A tryptophan on a β-strand is the most distinctive residue of the site considered here, on a bacterial DUF2442 domain-containing protein. The binder is an antibody Fv. All structures and binding outcomes below are computed, not measured.

Target: MESVIQVLPKDNYKLELWFDTGEHRLFDMSPYLNKGVFIKLKDRALFDQAYVGLGTVCWPGELDVAPETLYDRSTALG

Starting design: VH: QVQLKESGPGLVAPSQSLSITCTVSGLSLTKYIDNWVRQPPGKGLEWLGMIFLDGVELYNSTLKSRLSISKDNSKSQIFLKMNSLQTIDDARYYCVRMHLKLRAFAYWGQGTLVTVSA VL: QAVVTQESALTTSPGETVTLTCRSSTGTAAMLSNANWVQEKPDHLFTGLIGAASNRVPGVPARFSGSLIGDKAALTITGAQTEDEAIYFCALQINNLWVFGGGTKLTVL

Computed backbone of the complex, before any changes:
């Protein structure tokens, strides 16, 4: 399972991700922002607090994304 | 196996710029992220920033406006530039290679002392 | 402004087990999962010990282990030796930036 090692929140609810494979990928969080607890992430101040925990992307308030979703639904950047 | 060595100016006048070169030797069998860290005399460590394999840079937010990290893969060198030095910037400066998969600051250079004096 | 806190000093004896701790003012268990431990010996000799809370760097003696205990990252030295007398720094990744603790001076008598 590919693990996230670094995240950088970007404009338009995008996340730059680096994986333990050395891959640099872009993930679009916007399709998930109307689903359940993820509605909170529409707040840019909260979204910008994205951090890496347990090999995936987390936010304060026990919000996280499944690591396989991040890898499978992201696109390569380099 | 992997060895890092910093080379810097030693003395820098106030308000001038600092340039340090880290030269890496030995075979890197794993992917990595290179970092700069400093230790002021008698104090703890302060992370300055890092550069990924693809060249993307991240910086300590309080120092970001004064820092630039770059690299030359063909020479196995990583560079630190810091502008507008003051005496608060007195420190031993280290390059540190982070083992990507272990997420560890595994390999440290011996550091180079930088003193800012009038 | 997160602060990373470590014991300032600890004393142990050869053969004893000692545990050093590391926490942040804003830390959650997830934030601690990136914890690093680094050893400083004279003169300015730094060696990485542990990454990702528990991953030992190749070549580091097996007596060094990392773990998470409650809201803290921990470095345990099982069977301390006189050469383990050193300063030990932890580093945590907070808001995607690395922050080092103040270091723990370990004395082995």
């Amino acid at each position: 399972m590919e693990s996230v090692i670094q995240v950088l929140p970007k404009d338009n609810y995008k996340l730059e991700l680096w994986f333990d494979t050395g891959e640099h990928r872009l993930f679009d969080m916007s399709p998930y922002l109307n689903k359940g607890v993820f509605i909170k992430l529409k707040d840019r101040a909260l979204f910008d607090q994205a951090y890496v925990g347990l090999g995936t992307v987390c936010w304060p308030g026990e919000l996280d994304v499944a690591p396989e979703t991040l890898y499978d639904r992201s696109t390569a950047l380099g | 196996q992997v060895q890092l060595k910093e080379s810097g100016p030693g003395l820098v006048a106030p308000s001038q710029s600092l340039s340090i070169t880290c030269t890496v030797s030995g075979l890197s069998l794993t992917k990595y992220i290179d970092n700069w860290v400093r230790q002021p005399p008698g104090k703890g460590l302060e992370w300055l920033g890092m550069i990924f394999l693809d060249g993307v840079e991240l910086y300590n937010s309080t120092l970001k406006s004064r820092l630039s990290i770059s690299k030359d893969n063909s020479k196995s060198q990583i560079f630190l530039k810091m502008n507008s030095l003051q005496t608060i910037d007195d420190a031993r400066y280290y390059c540190v290679r982070m083992h990507l998969k272990l997420r560890a600051f595994a390999y440290w250079g011996q550091g180079t002392l930088v003193t800012v004096s009038a | 402004q997160a602060v990373v806190t470590q014991e300032s000093a600890l004393t142990t004896s050869p053969g004893e087990t000692v545990t050093l701790t590391c926490r942040s003012s804003t830390g959650t268990a997830a934030m601690l999962s990136n914890a690093n431990w680094v050893q400083e010996k004279p003169d300015h000799l730094f060696t990485g010990l542990i990454g990702a809370a528990s991953n030992r760097v190749p070549g580091v003696p097996a007596r060094f282990s990392g773990s998470l205990i409650g809201d803290k990252a921990a470095l345990t030295i099982t069977g301390a030796q006189t050469e383990d007398e050193a300063i030990y720094f932890c580093a945590l990744q907070i808001n995607n930036l690395w922050v080092f603790g103040g270091g723990t001076k370990l004395t082995v008598l």

Numbering is sequential along each chain. Binder residues are marked heavy or light. Each variant is made from and compared with the working design, the best so far. Initially this is the starting design, which has no reliable pose and so no assignable contacts.

## Variant 1

Problem: Does heavy Leu100Phe, in CDR-H3, disrupt predicted association with the target?

Solution: Yes, modelled association suffers. The pose remains uncertain, so the ring's effect cannot be traced.

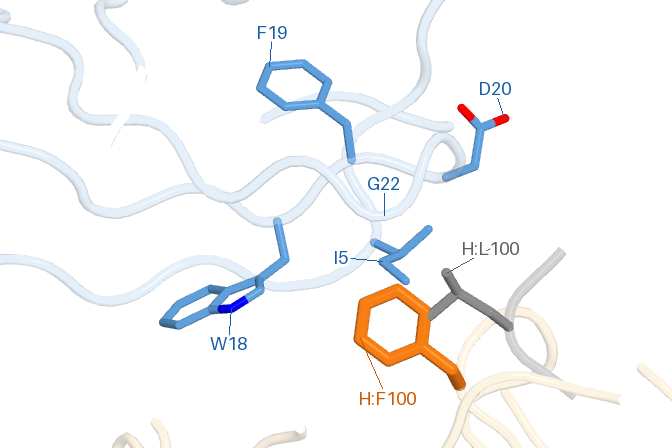
Heavy Leu100Phe, old side chain gray and new orange, with target Ile5, Trp18 and Asp20 in blue. The close-ups each come from a single predicted structure, whose polar contacts are dashed; the discussion ignores those that don't recur across predictions.

## Variant 2

Problem: If heavy Asp54Trp, in CDR-H2, is the only change, does predicted binding stay the same?

Solution: No, it is predicted to decrease. A bulky aromatic replaces a small acid, and no dependable pose emerges.

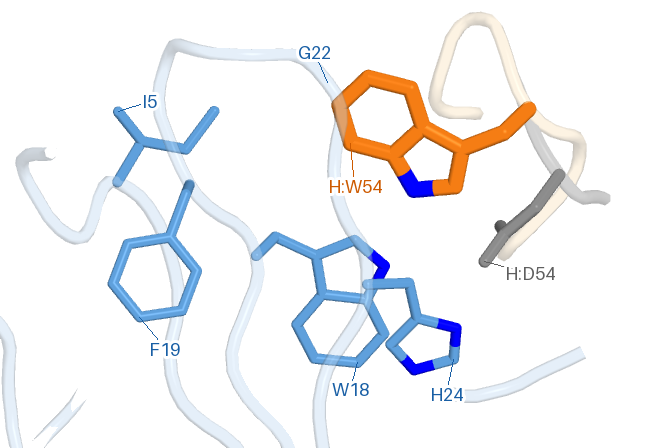
Heavy Asp54Trp with target Trp18, Gly22 and His24.

## Variant 3

Problem: Does the heavy Leu58Lys variant, altered in CDR-H2, lose predicted affinity?

Solution: Yes, computed affinity falls. Positive charge may be unwelcome here, though no contacts confirm it.

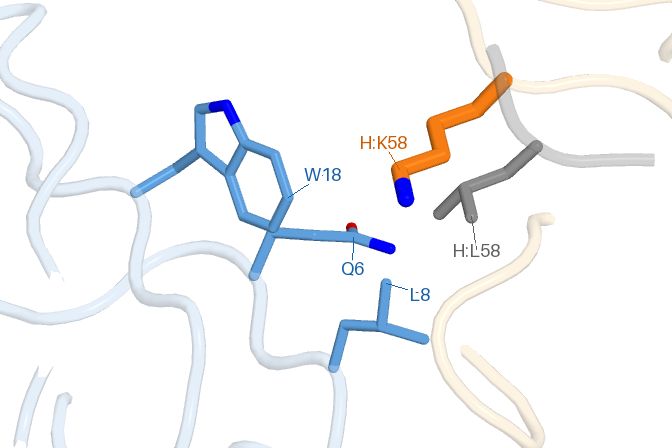
Heavy Leu58Lys with target Gln6, Leu8 and Trp18.

## Variant 4

Problem: Does heavy Asp54Ile disrupt modelled association?

Solution: Yes, predicted association weakens, with the pose unresolved. Like tryptophan, isoleucine removes a carboxylate that may be useful.

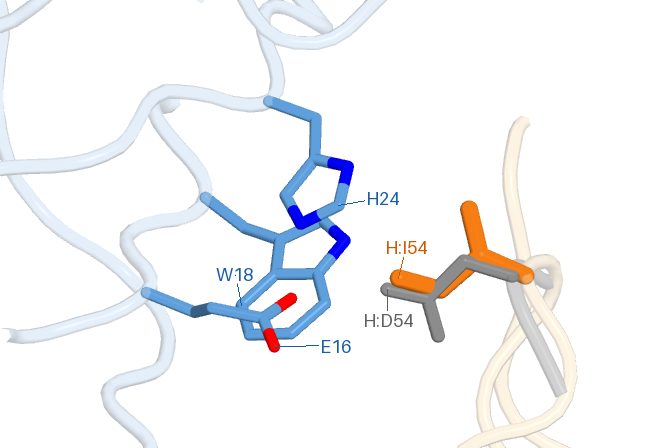
Heavy Asp54Ile, the old binder overlaid on the new pose, with target Glu16, Trp18 and His24.

## Variant 5

Problem: With heavy Arg103Glu + light Asn34Ser, in CDR-H3 and CDR-L1, does predicted binding stay the same?

Solution: No, it is expected to decrease. The pose is uncertain, and the charge reversal cannot be separated from the lost amide.

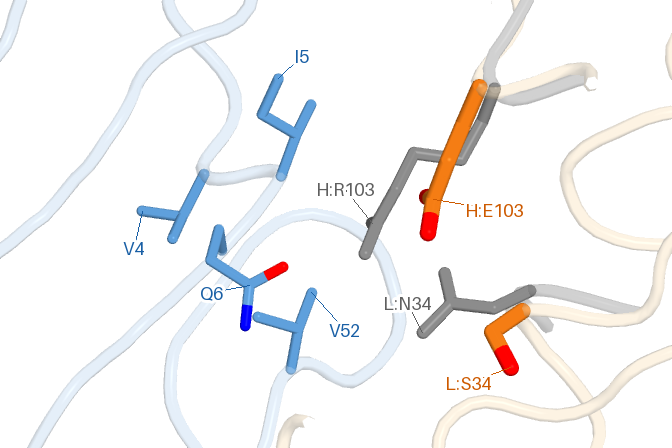
Heavy Arg103Glu + light Asn34Ser with target Ile5, Gln6 and Val52.

## Variant 6

Problem: Does light Asn96Lys, in CDR-L3, cost predicted affinity?

Solution: Yes, modelled affinity is lost. A short, neutral amide may fit better than a long cation, but no trustworthy pose shows how.

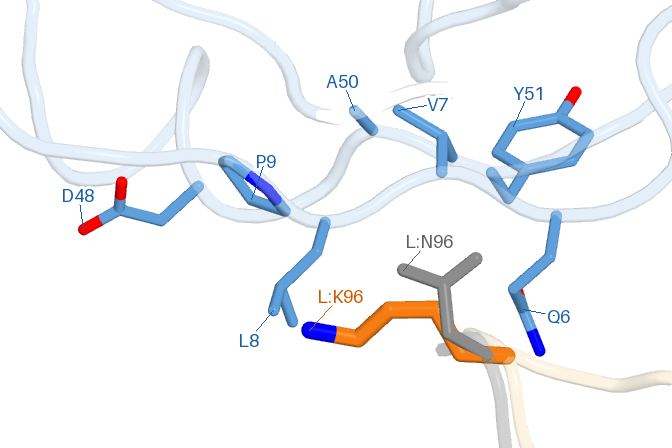
Light Asn96Lys with target Gln6, Val7 and Ala50.

## Variant 7

Problem: Does heavy Leu58Glu disrupt predicted association?

Solution: Yes, computed association weakens, again without a settled pose. Both charges fare worse than leucine, suggesting a nonpolar preference.

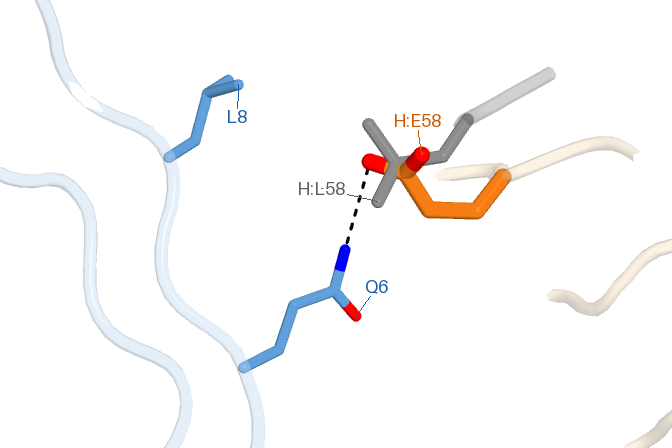
Heavy Leu58Glu with target Gln6 and Leu8.

## Variant 8

Problem: If heavy Leu100Trp is the only difference, does predicted binding remain the same?

Solution: Yes, the prediction is about level, and leucine stays. The indole does find a defined place, against target Ile5, Trp18 and Gly22, with a hydrogen bond to the target's Phe19 backbone. Why these contacts bring no gain is unclear.

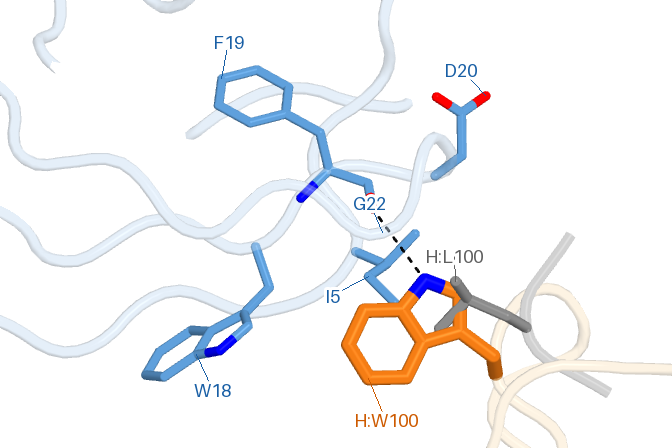
Heavy Leu100Trp with target Ile5, Trp18, Phe19 and Gly22.

## Variant 9

Problem: Does the heavy Asp54Ala variant lose predicted affinity?

Solution: Yes, computed affinity drops, and the pose is unresolved. A small replacement loses as the larger ones do, which points to the missing carboxylate more than to crowding.

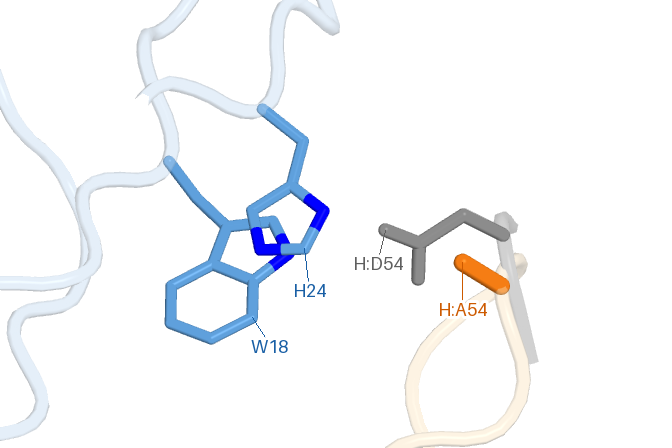
Heavy Asp54Ala with target Trp18 and His24.

## Variant 10

Problem: Does heavy Asp54Gly + light Ser33Val, the latter in CDR-L1, disrupt modelled association?

Solution: Yes, predicted association suffers, with no reliable pose. Both replacements remove hydrogen-bonding groups, and either could be responsible.

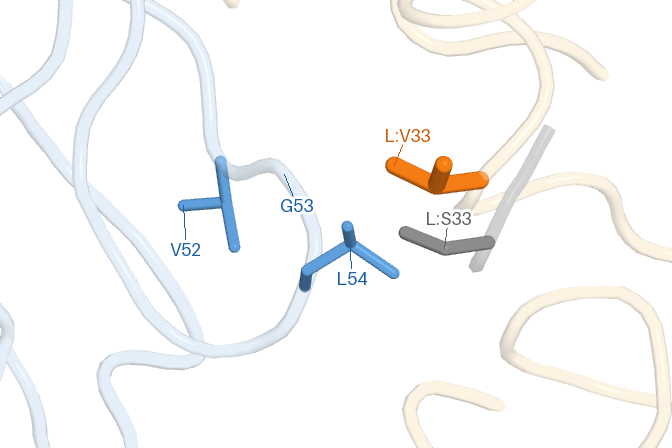
Light Ser33Val with target Val52, Gly53 and Leu54.

## Variant 11

Problem: With light Ser33Met alone, does predicted binding hold steady?

Solution: No, it is predicted to decline. Contacts remain unknown, but a small hydroxyl may suit this position better than a long nonpolar chain.

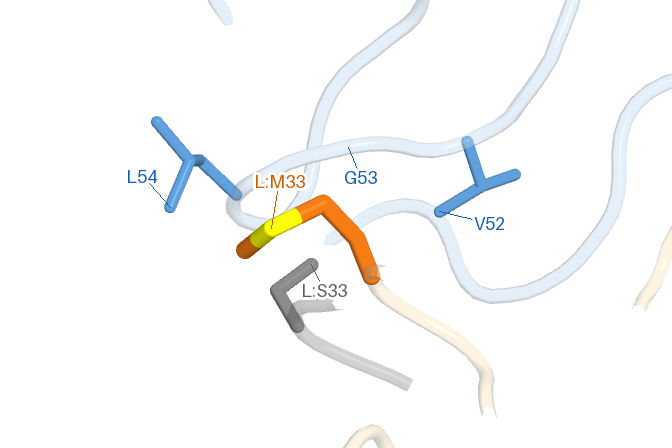
Light Ser33Met with target Val52, Gly53 and Leu54.

## Variant 12

Problem: Does the heavy Leu58Ile variant lose predicted affinity?

Solution: No, it gains predicted affinity and becomes the working design. The pose is now credible, with heavy Ile58 against target Gln6. Isoleucine keeps the nonpolar character that lysine and glutamate give up, and its branch nearer the backbone may fit this strand better than leucine's.

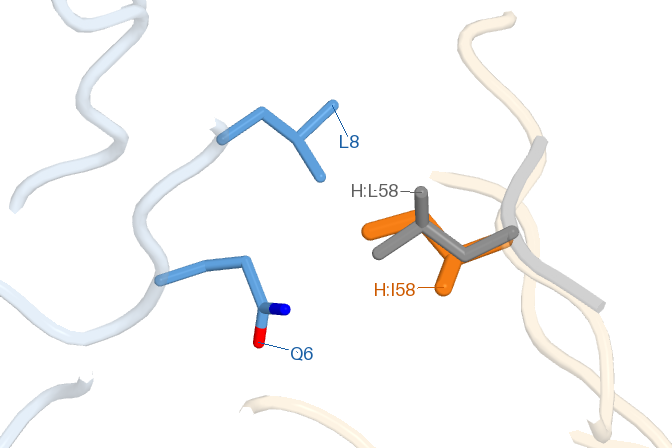
Heavy Leu58Ile with target Gln6 and Leu8.

## Variant 13

Problem: Heavy Arg103 rests against target Ile5. Light Asn96 touches target Val7, hydrogen-bonds to the backbone of target Val7 and Ala50, and bonds through its own backbone to target Gln6. Does heavy Arg103Glu + light Asn96Gly disrupt predicted association?

Solution: Yes, modelled association is severely disrupted, and the pose becomes unreliable. Glycine cannot make the amide's hydrogen bonds, a plausible cause, though the charge reversal may also contribute.

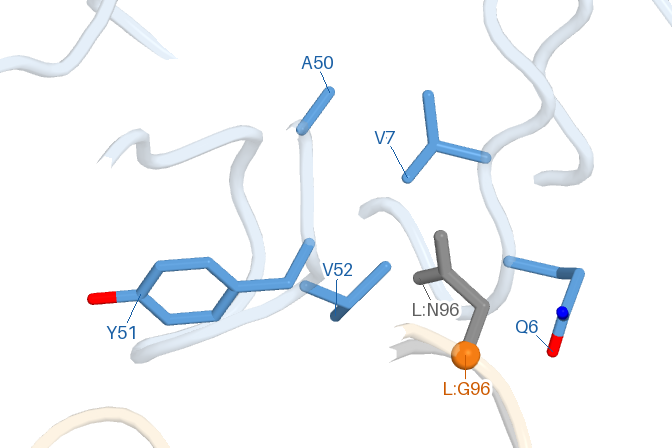
Light Asn96Gly, overlaid on the earlier design's pose, with target Gln6, Val7 and Ala50.

## Variant 14

Problem: Heavy Val56, in CDR-H2, lies against target Trp18. If heavy Val56Thr is the only change, does predicted binding stay the same?

Solution: No, predicted binding increases, and the replacement is kept. Threonine still meets target Trp18, while packing lapses between heavy Met50 and target Gln6, and between light Asn96 and target Val7. A similar shape bearing a hydroxyl may suit the vicinity of target His24, but no new contact explains the gain.

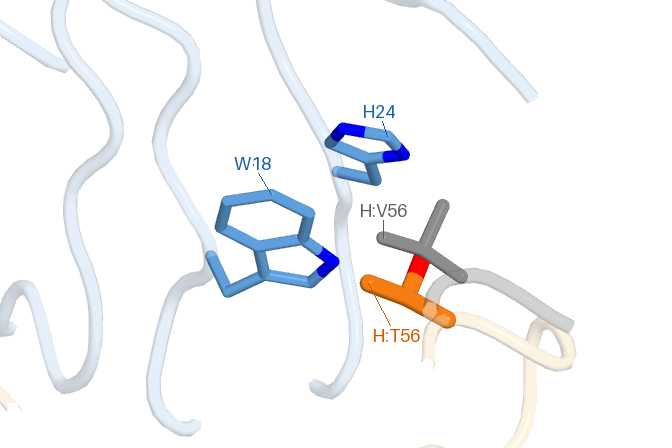
Heavy Val56Thr with target Trp18 and His24.

## Variant 15

Problem: Light Ser33 sits against target Leu54 and hydrogen-bonds to its backbone. Does light Ser33Asp cost predicted affinity?

Solution: Yes, modelled affinity falls, so serine stays. Aspartate keeps the bond but loses the packing. Elsewhere, packing shifts and hydrogen bonds to target Trp18 and Tyr51 disappear. A charge may sit poorly beside this nonpolar loop residue.

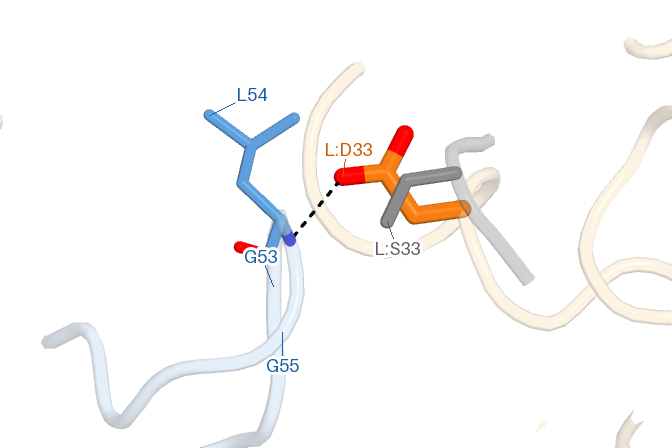
Light Ser33Asp with target Gly53, Leu54 and Gly55.

## Variant 16

Problem: Heavy Ile33, in CDR-H1, grazes target Ile5, and light Met31, in CDR-L1, leans on target Tyr51. Does heavy Ile33Val + light Met31Gly disrupt predicted association?

Solution: No, computed association improves, and both are carried forward. Each smaller residue only brushes the same partner. Heavy Lys31, Met50 and Asp54 gain packing with target Thr21, Gln6 and His24 respectively, while hydrogen bonds to target Thr21, Trp18 and Tyr51 are lost. Less bulk may let the binder settle differently, but neither replacement can be credited alone.

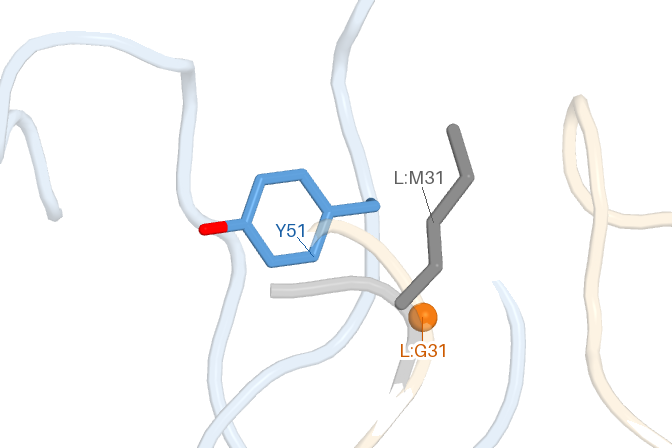
Light Met31Gly, the old binder overlaid on the new pose, with target Tyr51.

## Variant 17

Problem: Heavy Leu100 contacts target Ile5 and Asp20. With heavy Leu100Ala alone, does predicted binding remain the same?

Solution: No, it is predicted to increase, and alanine joins the working design. It only skims those residues, but heavy Lys31, Leu53 and Ile58 now reach target Asp20, Gly22 and Leu8 respectively, while heavy Lys101 leaves target Asp20. A small side chain may let neighbouring loops approach. Size is probably not everything, since in the starting design phenylalanine loses while the larger, hydrogen-bonding tryptophan breaks even.

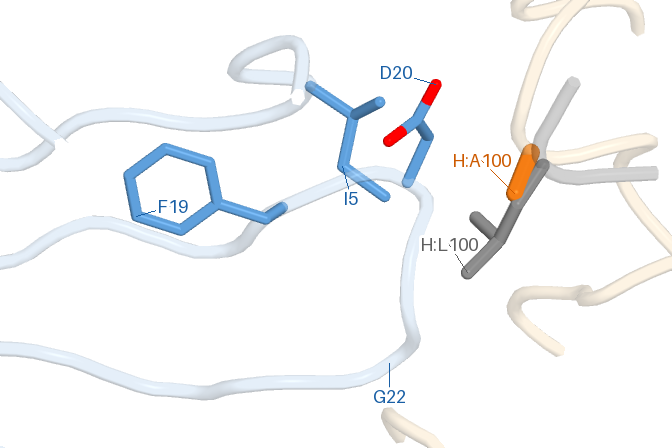
Heavy Leu100Ala with target Ile5, Asp20 and Gly22.

## Variant 18

Problem: Heavy Asp54 touches and hydrogen-bonds to target His24, and light Ala30, in CDR-L1, meets target Tyr51. Does the heavy Asp54Asn + light Ala30Leu variant lose predicted affinity?

Solution: Yes, computed affinity falls sharply, no dependable pose remains, and neither replacement is kept. The neutral amide may partner histidine less well, or leucine may crowd the tyrosine.

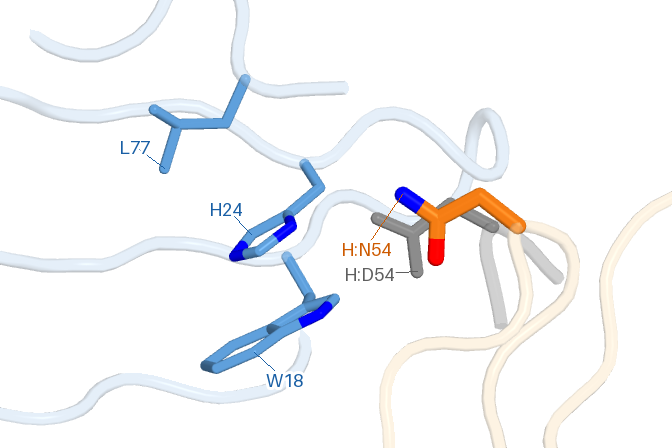
Heavy Asp54Asn, overlaid on the earlier design's pose, with target Trp18 and His24.

## What does this target want?

The best design is variant 17, which carries heavy Ile33Val + Val56Thr + Leu58Ile + Leu100Ala and light Met31Gly. It is predicted to bind far better than the start, through a confidently modelled interface.

Final design: VH: QVQLKESGPGLVAPSQSLSITCTVSGLSLTKYVDNWVRQPPGKGLEWLGMIFLDGTEIYNSTLKSRLSISKDNSKSQIFLKMNSLQTIDDARYYCVRMHAKLRAFAYWGQGTLVTVSA VL: QAVVTQESALTTSPGETVTLTCRSSTGTAAGLSNANWVQEKPDHLFTGLIGAASNRVPGVPARFSGSLIGDKAALTITGAQTEDEAIYFCALQINNLWVFGGGTKLTVL

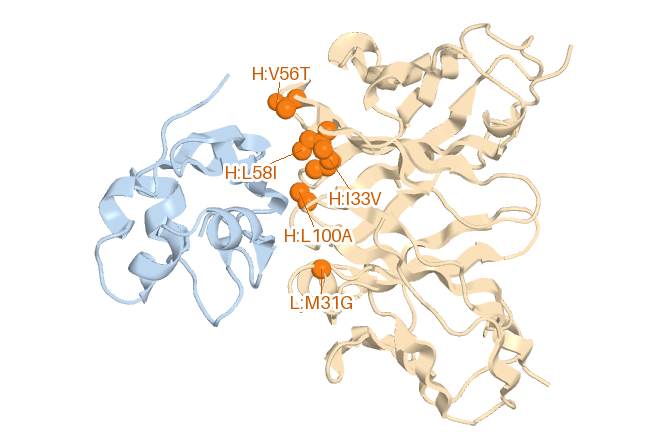
The final complex, target pale blue and binder pale orange, with side chains that differ from the start as orange spheres.

Around target Trp18, the predictions favor a CDR-H2 that combines nonpolar packing with short polar groups. Heavy 58 does best as a branched, uncharged isoleucine spanning target Gln6, Leu8 and Trp18, alongside the aromatic heavy Phe52. The hydroxyl-bearing heavy Thr56 and acidic heavy Asp54 both hydrogen-bond to target His24. In CDR-H3, a small alanine is favored at heavy 100, while heavy Arg103 lies against target Ile5 and Val52.

The light chain supplies neutral hydrogen-bonding partners. Light Gln93 and Asn96 engage target Gln6, and light Asn96 also reaches the backbone of target Val7 and Ala50. Light Ser33 and Asn34 bond to the target's Val52 backbone, and light Ala30 rests against target Tyr51.

The predictions disfavor charge at heavy 58, nonpolar residues at heavy 54, phenylalanine at heavy 100, methionine or aspartate at light 33, and lysine at light 96. Replacing heavy Arg103, light Asn34 or light Ala30 also looks risky, though that evidence comes only from paired replacements.